The surface this nanobody covers spans a strand, stretches of helix and neighbouring loops on its target, a DUF2007 domain-containing protein from Chrysiogenaceae. Every structure here is computed, and every binding outcome is judged from those models, with nothing measured.

Target: MLSFEGYELFQEYHDENTANLTMSLLRSADIDCKLEKAKFSAEPVNFAAMSRFNVYVRKGELETAEKIMQTHVSEE

Starting nanobody: QVQLVESGGGLVQPGGSLRLSCVDSRSKKYYTQRNWYRQAPGKERELVAALDLLGTPSYADSVKGRFTISRDNAKNTVYLQMRDLKPEDTAVYYCNLKDFRSSEPDPWGQGTQVTVSS

Here is the predicted structure of the unmutated complex.
């Protein structure tokens, strides 16, 4: 299930460590959030695939989540 | 009224380099994931590079080590530096500046053609 009832997609990441950091930052600020790993083929196939790590936040918390993350966004 | 403008494509020989640019005149600078996709004739559009909210780049395996995504937030511009180009890199390249706050589909620009041929 790509979405959770009562939650909205906040960010899609392709790096698990960055997604986990985001989860930690949001939770430390009491933001209700969930992490979903988007499915990719587990078969040994010879083509490029980018994993997805989707962070969802509770409805109504998107703008607060953005403000929290602004202090951690790279300028470059 | 153009919101995304890709540029920098062209005809190059194998082993050559190109730098693509994408200018977004909207003001959503720092919470938008920045992506480059490509689409070759008869193929599905594929994600080749992404720069996430925290500035971490990710690449498709087929371009790793050859392509570099970067940004200049002051200019609302995202770049794709392509090196050691191969014929299989021939495609129309599209940028996409995703705003995950919106449930509406992000618009696509017209793209910029990259042709790698001897």
């Amino acid at each position: 299930m790509l979405s959770f009832e009562g939650y909205e997609l906040f960010q899609e990441y392709h790096d698990e460590n960055t997604a986990n950091l985001t989860m930690s930052l949001l939770r430390s600020a009491d933001i209700d959030c969930k992490l979903e790993k988007a499915k990719f083929s587990a078969e040994p196939v010879n083509f490029a695939a980018m994993s997805r790590f989707n962070v969802y936040v509770r409805k109504g918390e998107l703008e607060t989540a953005e403000k929290i993350m602004q202090t951690h966004v790279s300028e470059e | 009224q153009v919101q995304l403008v890709e540029s920098g494509g062209g005809l190059v020989q194998p082993g050559g380099s190109l730098r693509l640019s994408c200018v977004d005149s909207r003001s959503k600078k720092y919470y938008t994931q920045r992506n480059w996709y490509r689409q070759a004739p008869g193929k599905e559009r594929e994600l080749v590079a992404a720069l996430d909210l925290l500035g971490t780049p990710s690449y498709a395996d087929s371009v790793k080590g050859r392509f570099t995504i970067s940004r200049d937030n002051a200019k609302n511009t995202v770049y794709l530096q392509m090196r050691d180009l191969k014929p299989e890199d021939t495609a129309v390249y599209y940028c996409n500046l995703k705003d995950f706050r919106s449930s509406e589909p992000d618009p696509w620009g017209q793209g910029t053609q990259v042709t790698v041929s001897s």

Residues are numbered sequentially along each chain, without an antibody numbering scheme. Each variant makes one substitution in the best design so far, initially the starting nanobody.

## Variant 1: T56N

Does T56N improve the binder's predicted affinity?

Result: No, predicted affinity drops. In the binder's CDR2, T56 rests against target D15 and hydrogen-bonds to target T18. Asparagine can also form hydrogen bonds, but this variant has no reliable placement on the target. Threonine's compact, branched shape may matter.

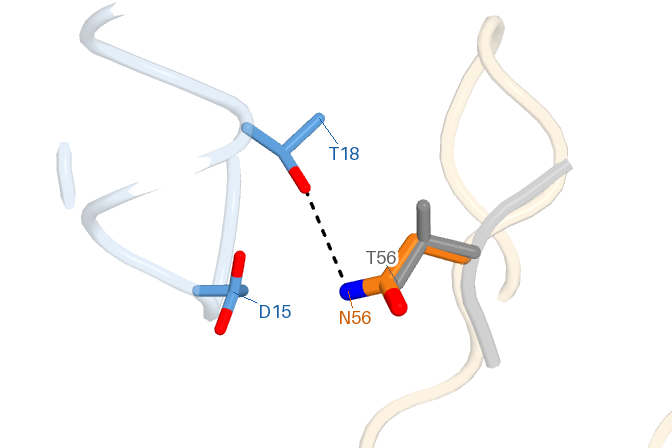
T56N beside target D15 and T18, with the old side chain gray, the new one orange and target residues blue. Only one of the repeated predictions is pictured each time, with dashes for its possible hydrogen bonds; the text follows the consensus of the predictions, so the two can differ.

## Variant 2: K98G

Is K98G predicted to bind more strongly or more weakly than the best design so far?

Result: More weakly. K98, in CDR3, only grazes target E12, yet with glycine the binding mode becomes uncertain. So slight a contact explains little, though lost charge attraction or a floppier loop could contribute.

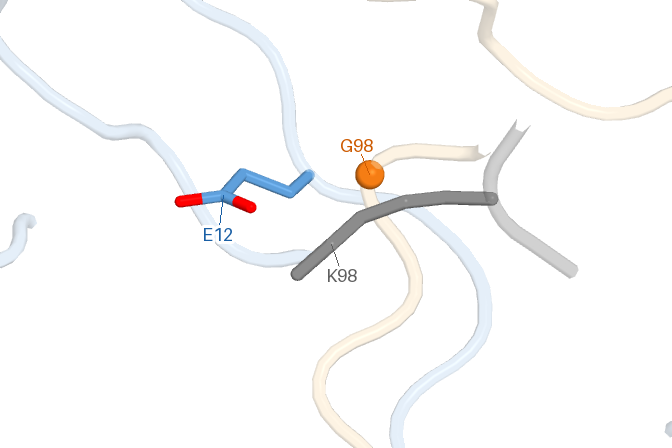
K98G near target E12, overlaid on the earlier design's pose.

## Variant 3: T56D

What does T56D do to the modelled strength of the complex?

Result: It weakens it greatly. Threonine's contacts with target D15 and T18 give way to an uncertain binding mode. Aspartate would put a negative charge beside D15, which may explain why it fares worse than neutral asparagine.

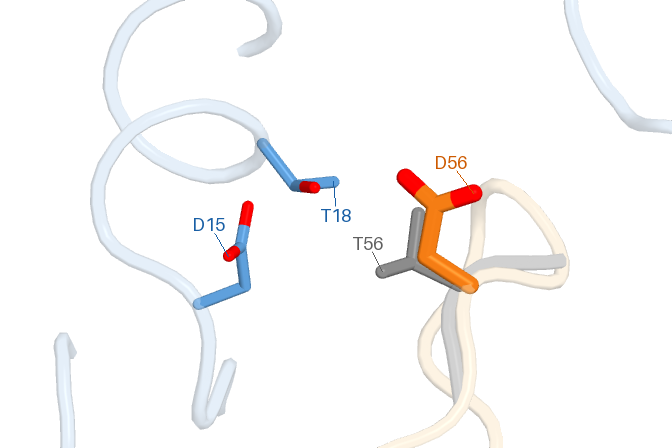
T56D with target D15 and T18, overlaid on the earlier design's pose.

## Variant 4: L54T

Is the L54T variant expected to bind worse?

Result: Yes, far worse. CDR2's L54 nestles among target T18, L21, M69 and H72, and the threonine variant cannot be placed with confidence. A shorter, more polar side chain probably leaves this partly hydrophobic patch poorly covered.

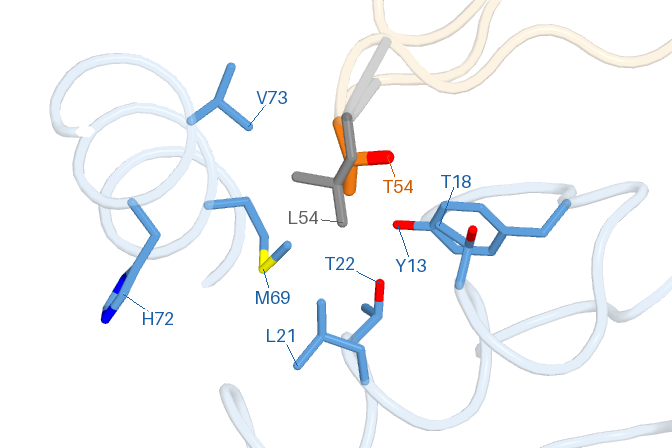
L54T among target residues including T18, L21, M69 and H72.

## Variant 5: D52H

Does D52H make the binder stick better in the prediction?

Result: No, predicted binding is much worse. D52, also in CDR2, lies against target Y13. Histidine swaps its small acidic group for a ring that may not fit, and no dependable arrangement of the complex emerges.

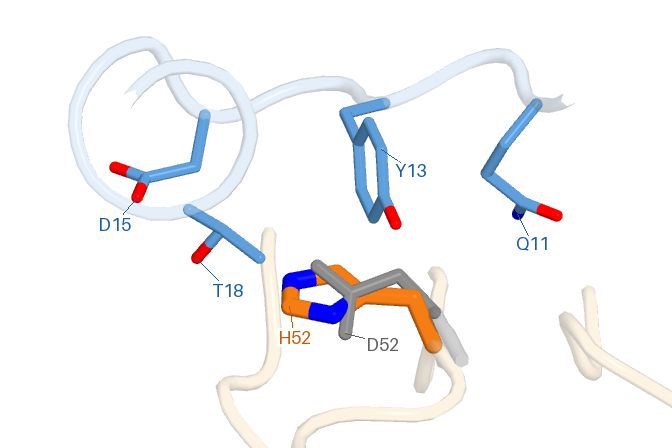
D52H with target Q11, Y13, D15 and T18.

## Variant 6: F100T

Would F100T tighten or loosen the modelled grip?

Result: Loosen it. CDR3's F100 lies along the target strand, touching L9, F10, Q11 and E12. Threonine instead makes a hydrogen bond to the backbone of target F10, which apparently does not repay the lost packing in this design.

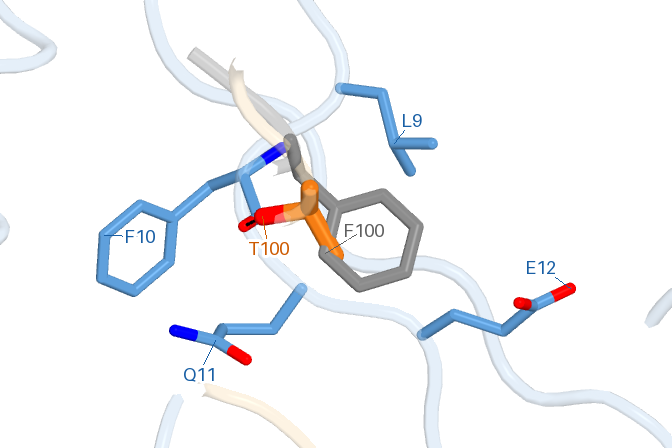
F100T against target L9, F10, Q11 and E12.

## Variant 7: D52R

Does D52R raise the predicted affinity?

Result: No, predicted affinity falls sharply. Where aspartate meets target Y13, arginine leaves the binder without a convincing placement. Both replacements here are larger and remove the negative charge, so size, charge or both could be responsible.

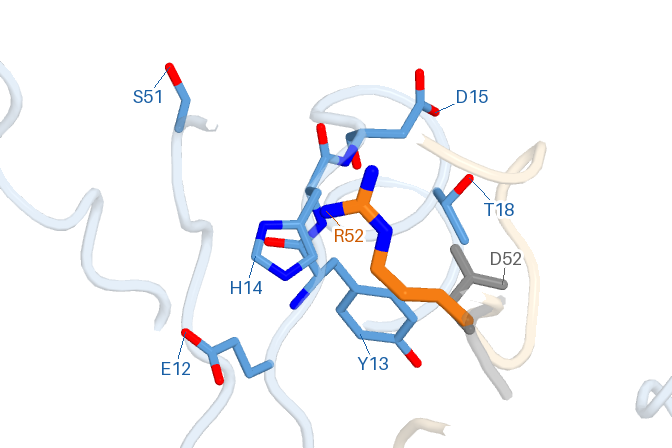
D52R near target Y13, H14, D15 and T18, overlaid on the earlier design's pose.

## Variant 8: L54R

Is L54R a stronger or weaker binder in the model?

Result: Much weaker. Leucine's fit against target T18, L21, M69 and H72 gives way to an unsettled complex. Arginine has ample length, but burying its charge beside leucine and methionine is probably costly.

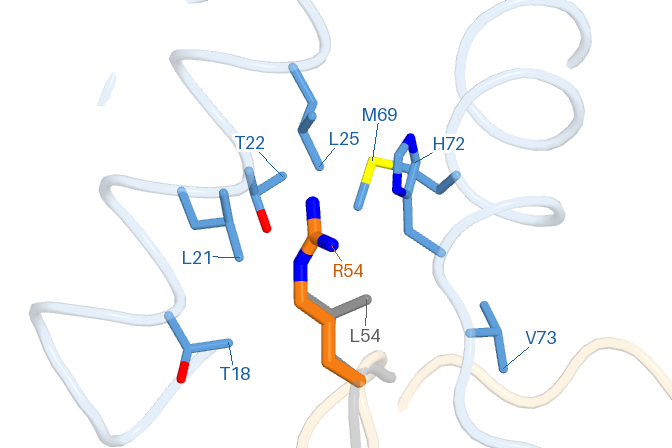
L54R near target T18, L21, M69 and H72, overlaid on the earlier design's pose.

## Variant 9: Y30R

What does Y30R do to the predicted strength of the complex?

Result: Nothing notable. In CDR1, Y30 just brushes target V73. Arginine forms a salt bridge with target E66, and binder N73 gains contact with target E76. Exposed salt bridges often add little because water competes for both charges, which may apply here. Tyrosine stays.

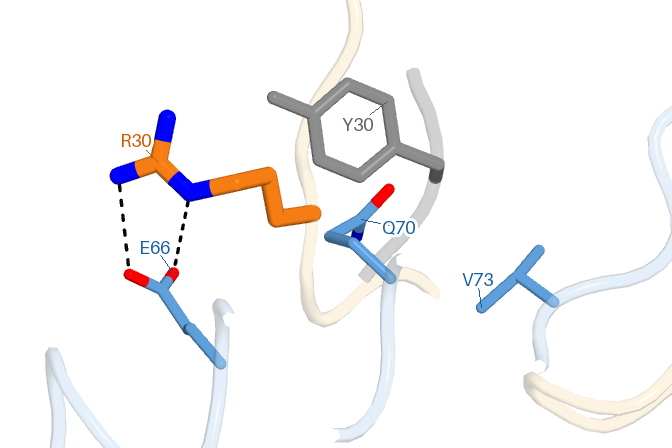
Y30R with target E66, Q70 and V73.

## Variant 10: L54S

Is L54S predicted to bind worse?

Result: Yes, much worse. Serine is too small to reproduce leucine's contacts with target T18, L21, M69 and H72, and the binding mode is again uncertain. With threonine and arginine, this suggests a need for nonpolar bulk.

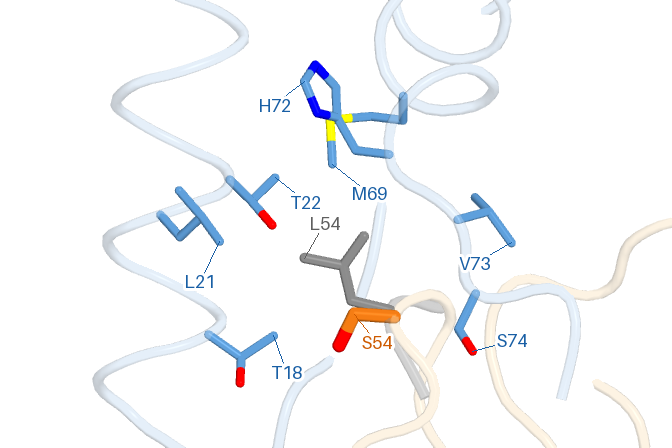
L54S near target T18, L21, M69 and H72, overlaid on the earlier design's pose.

## Variant 11: Y30T

Does Y30T help the binder stick in the model?

Result: Yes, predicted binding improves, and Y30T is carried forward. Threonine settles against target V73, which tyrosine hardly reached. CDR2 shifts too: binder D52 gains packing and a hydrogen bond with target T18, and binder L53 trades target M69 and V73 for Y13. Binder L54 loses target M69. The benefit may come from this wider resettling.

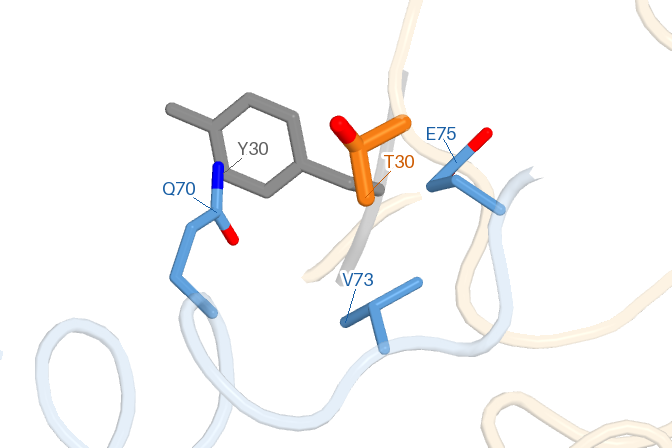
Y30T with target Q70, V73 and E75.

## Variant 12: T56N

With T30 in place, would T56N tighten or loosen the predicted grip?

Result: Loosen it greatly. Asparagine keeps the hydrogen bond to target T18 but loses contact with target D15. Binder L53 gains target V73, while binder F100 loses it and binder T32 loses target Q11. The hydrogen bond alone seems insufficient, again pointing to threonine's shape.

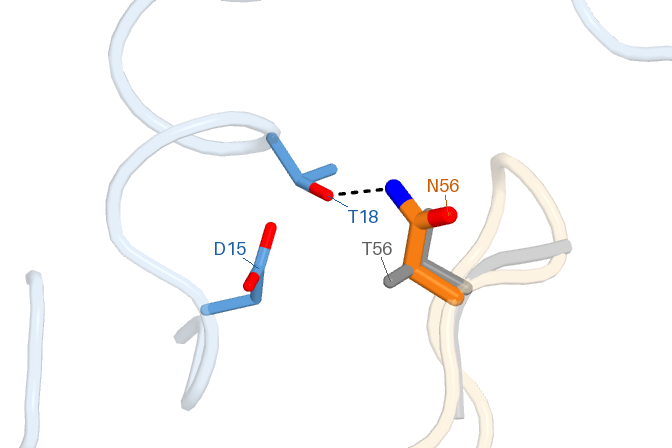
T56N in the T30 design, with target D15 and T18.

## Variant 13: L53P

Does L53P improve the computed affinity?

Result: Yes, computed affinity improves, and L53P joins Y30T in the best design so far. CDR2's L53 touches target Q11 and Y13 and shares a backbone hydrogen bond with target S74. Proline keeps only Q11, but binder Y31 now sits against target F10 and Q11 and hydrogen-bonds to Y13.

Binder T30, T32 and D52 give up, respectively, contact with target V73, contact with Q11 and the hydrogen bond to T18. Proline may stiffen the loop and make room for Y31, outweighing those losses.

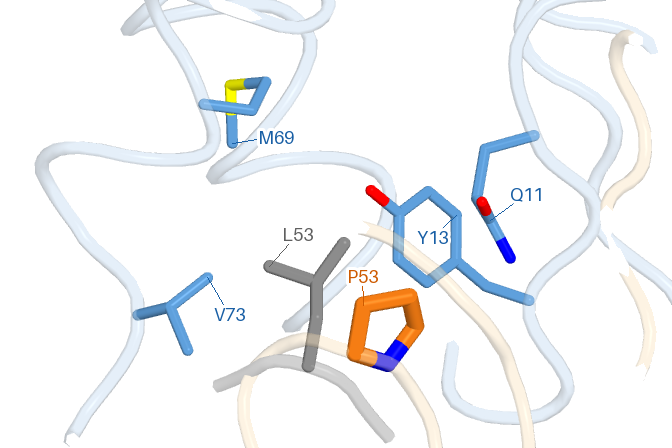
L53P with target Q11, Y13, M69 and V73.

## Variant 14: R101M

Is R101M expected to bind more strongly or more weakly than the T30/P53 design?

Result: More weakly. CDR3's R101 lies against target F10, L62 and E66, hydrogen-bonds to Q11 and the F10 backbone, and forms a salt bridge with E66. Methionine keeps the packing but none of the polar bonds, suggesting that arginine's charged tip matters.

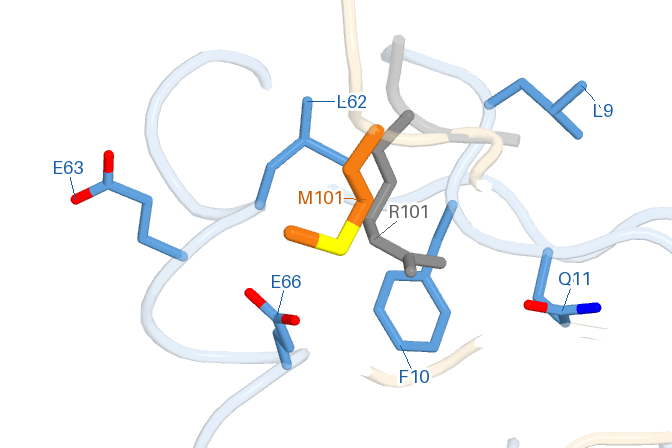
R101M with target F10, Q11, L62 and E66.

## Variant 15: R101F

What does R101F do to the modelled complex?

Result: It weakens it severely. Phenylalanine also touches target F10, L62 and E66 without the hydrogen bonds or salt bridge. Its rigid ring may fit less easily than flexible methionine, though the contacts do not distinguish them.

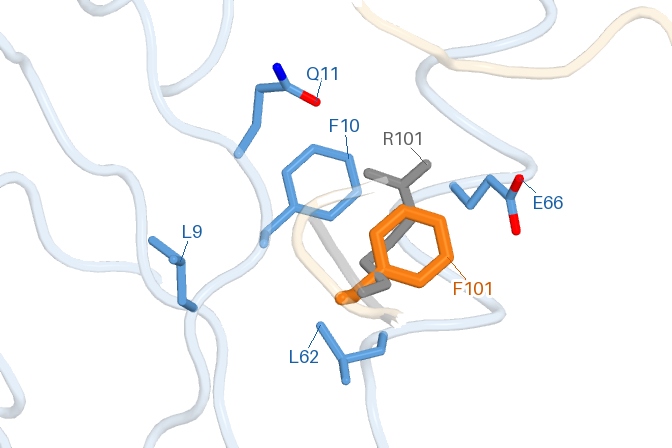
R101F with target F10, Q11, L62 and E66.

## Variant 16: F100S

Is F100S going to bind worse, according to the prediction?

Result: No, about equally, and F100 stays. Serine touches target F10 in place of L9, Q11 and E12. Binder Q33 gains a hydrogen bond to target Q11, and binder S58 one to the target H14 backbone. These may compensate for the ring, whereas F100T was costly in the starting design.

Binder R101 also loses its contact with target F10 and its hydrogen bonds to F10 and Q11, hinting that its salt bridge is the harder part to spare.

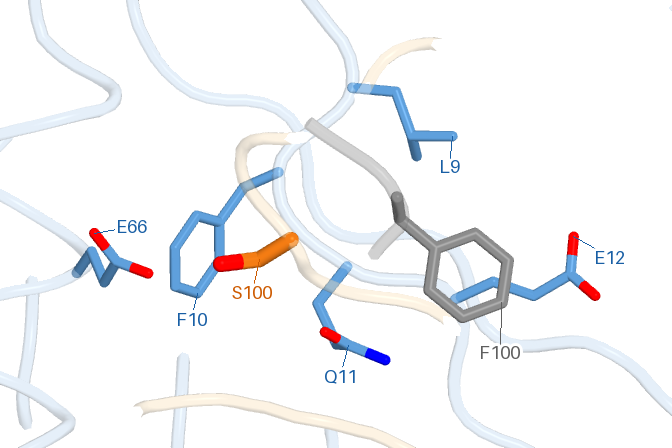
F100S with target L9, F10, Q11, E12 and E66.

## Variant 17: L54R

Does L54R make the T30/P53 design stick better in the model?

Result: No, predicted binding is far worse. Leucine now contacts target T18, M69, H72 and V73, and arginine again yields no trustworthy placement. The patch seems to disfavor this charged side chain in either design.

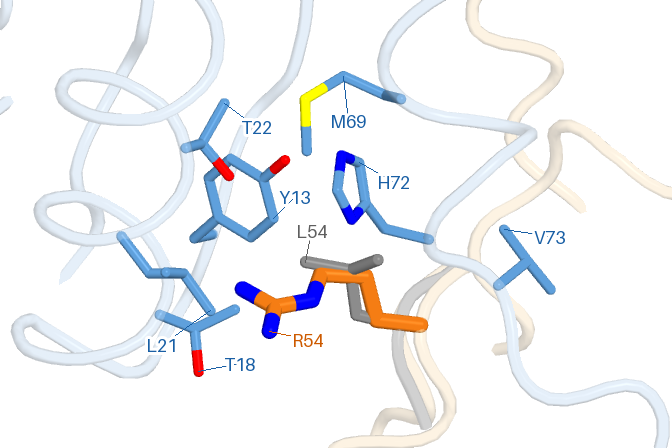
L54R near target T18, M69, H72 and V73, overlaid on the earlier design's pose.

## Variant 18: T30V

Would T30V tighten or loosen the computed grip?

Result: Neither, likely, so T30 stays. Threonine now only skims target E66 and Q70, and the similarly shaped valine skims Q70. Binder Y31 gains contact with target Q70, while framework R71 loses its hydrogen bond to the target S74 backbone. Threonine's hydroxyl appears dispensable.

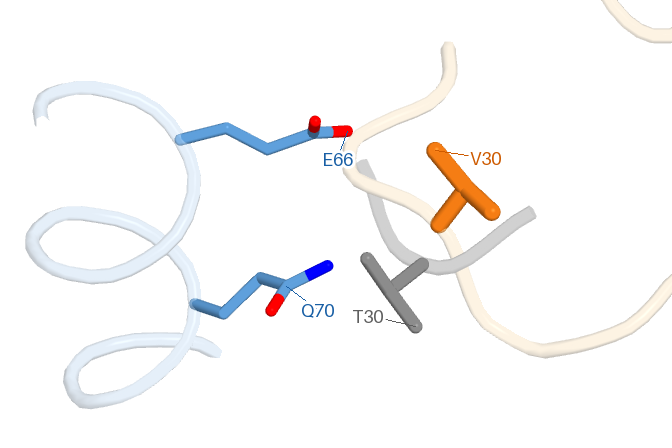
T30V with target E66 and Q70.

## What this target wants

The best design overall carries Y30T and L53P. Its modelled interface is confident, and it is predicted to bind far better than the starting nanobody.

Final design: QVQLVESGGGLVQPGGSLRLSCVDSRSKKTYTQRNWYRQAPGKERELVAALDPLGTPSYADSVKGRFTISRDNAKNTVYLQMRDLKPEDTAVYYCNLKDFRSSEPDPWGQGTQVTVSS

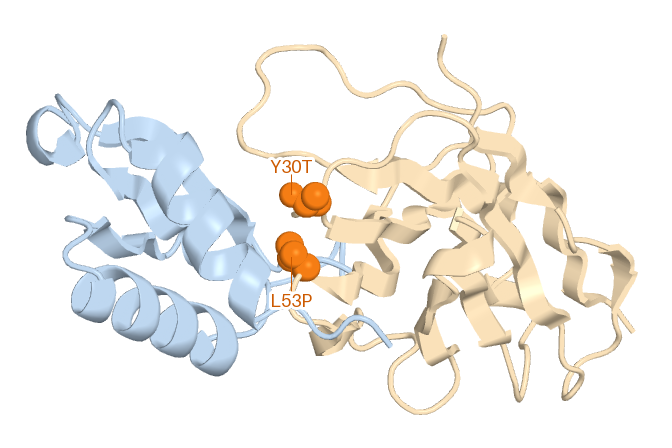
The final complex, with the target pale blue, the binder pale orange and the side chains that differ from the start as orange spheres.

The predictions favor a CDR2 with hydrophobic L54 against target M69, H72 and V73, compact T56 beside target D15 and T18, small acidic D52 against target Y13, and proline at 53. In CDR3 they favor R101 paired with target E66, and lysine over glycine at 98. Position 100 depends on context: phenylalanine beats threonine in the starting design, but serine matches it later.

In CDR1, the models favor a small branched residue at 30, either threonine or valine. Binder Y31 spans the target's strand and helix, though it is never substituted, so its importance is inferred from contacts alone.

The predictions argue against polar or charged replacements at 54, bulkier residues at 52, asparagine or aspartate at 56, and purely hydrophobic side chains at 101.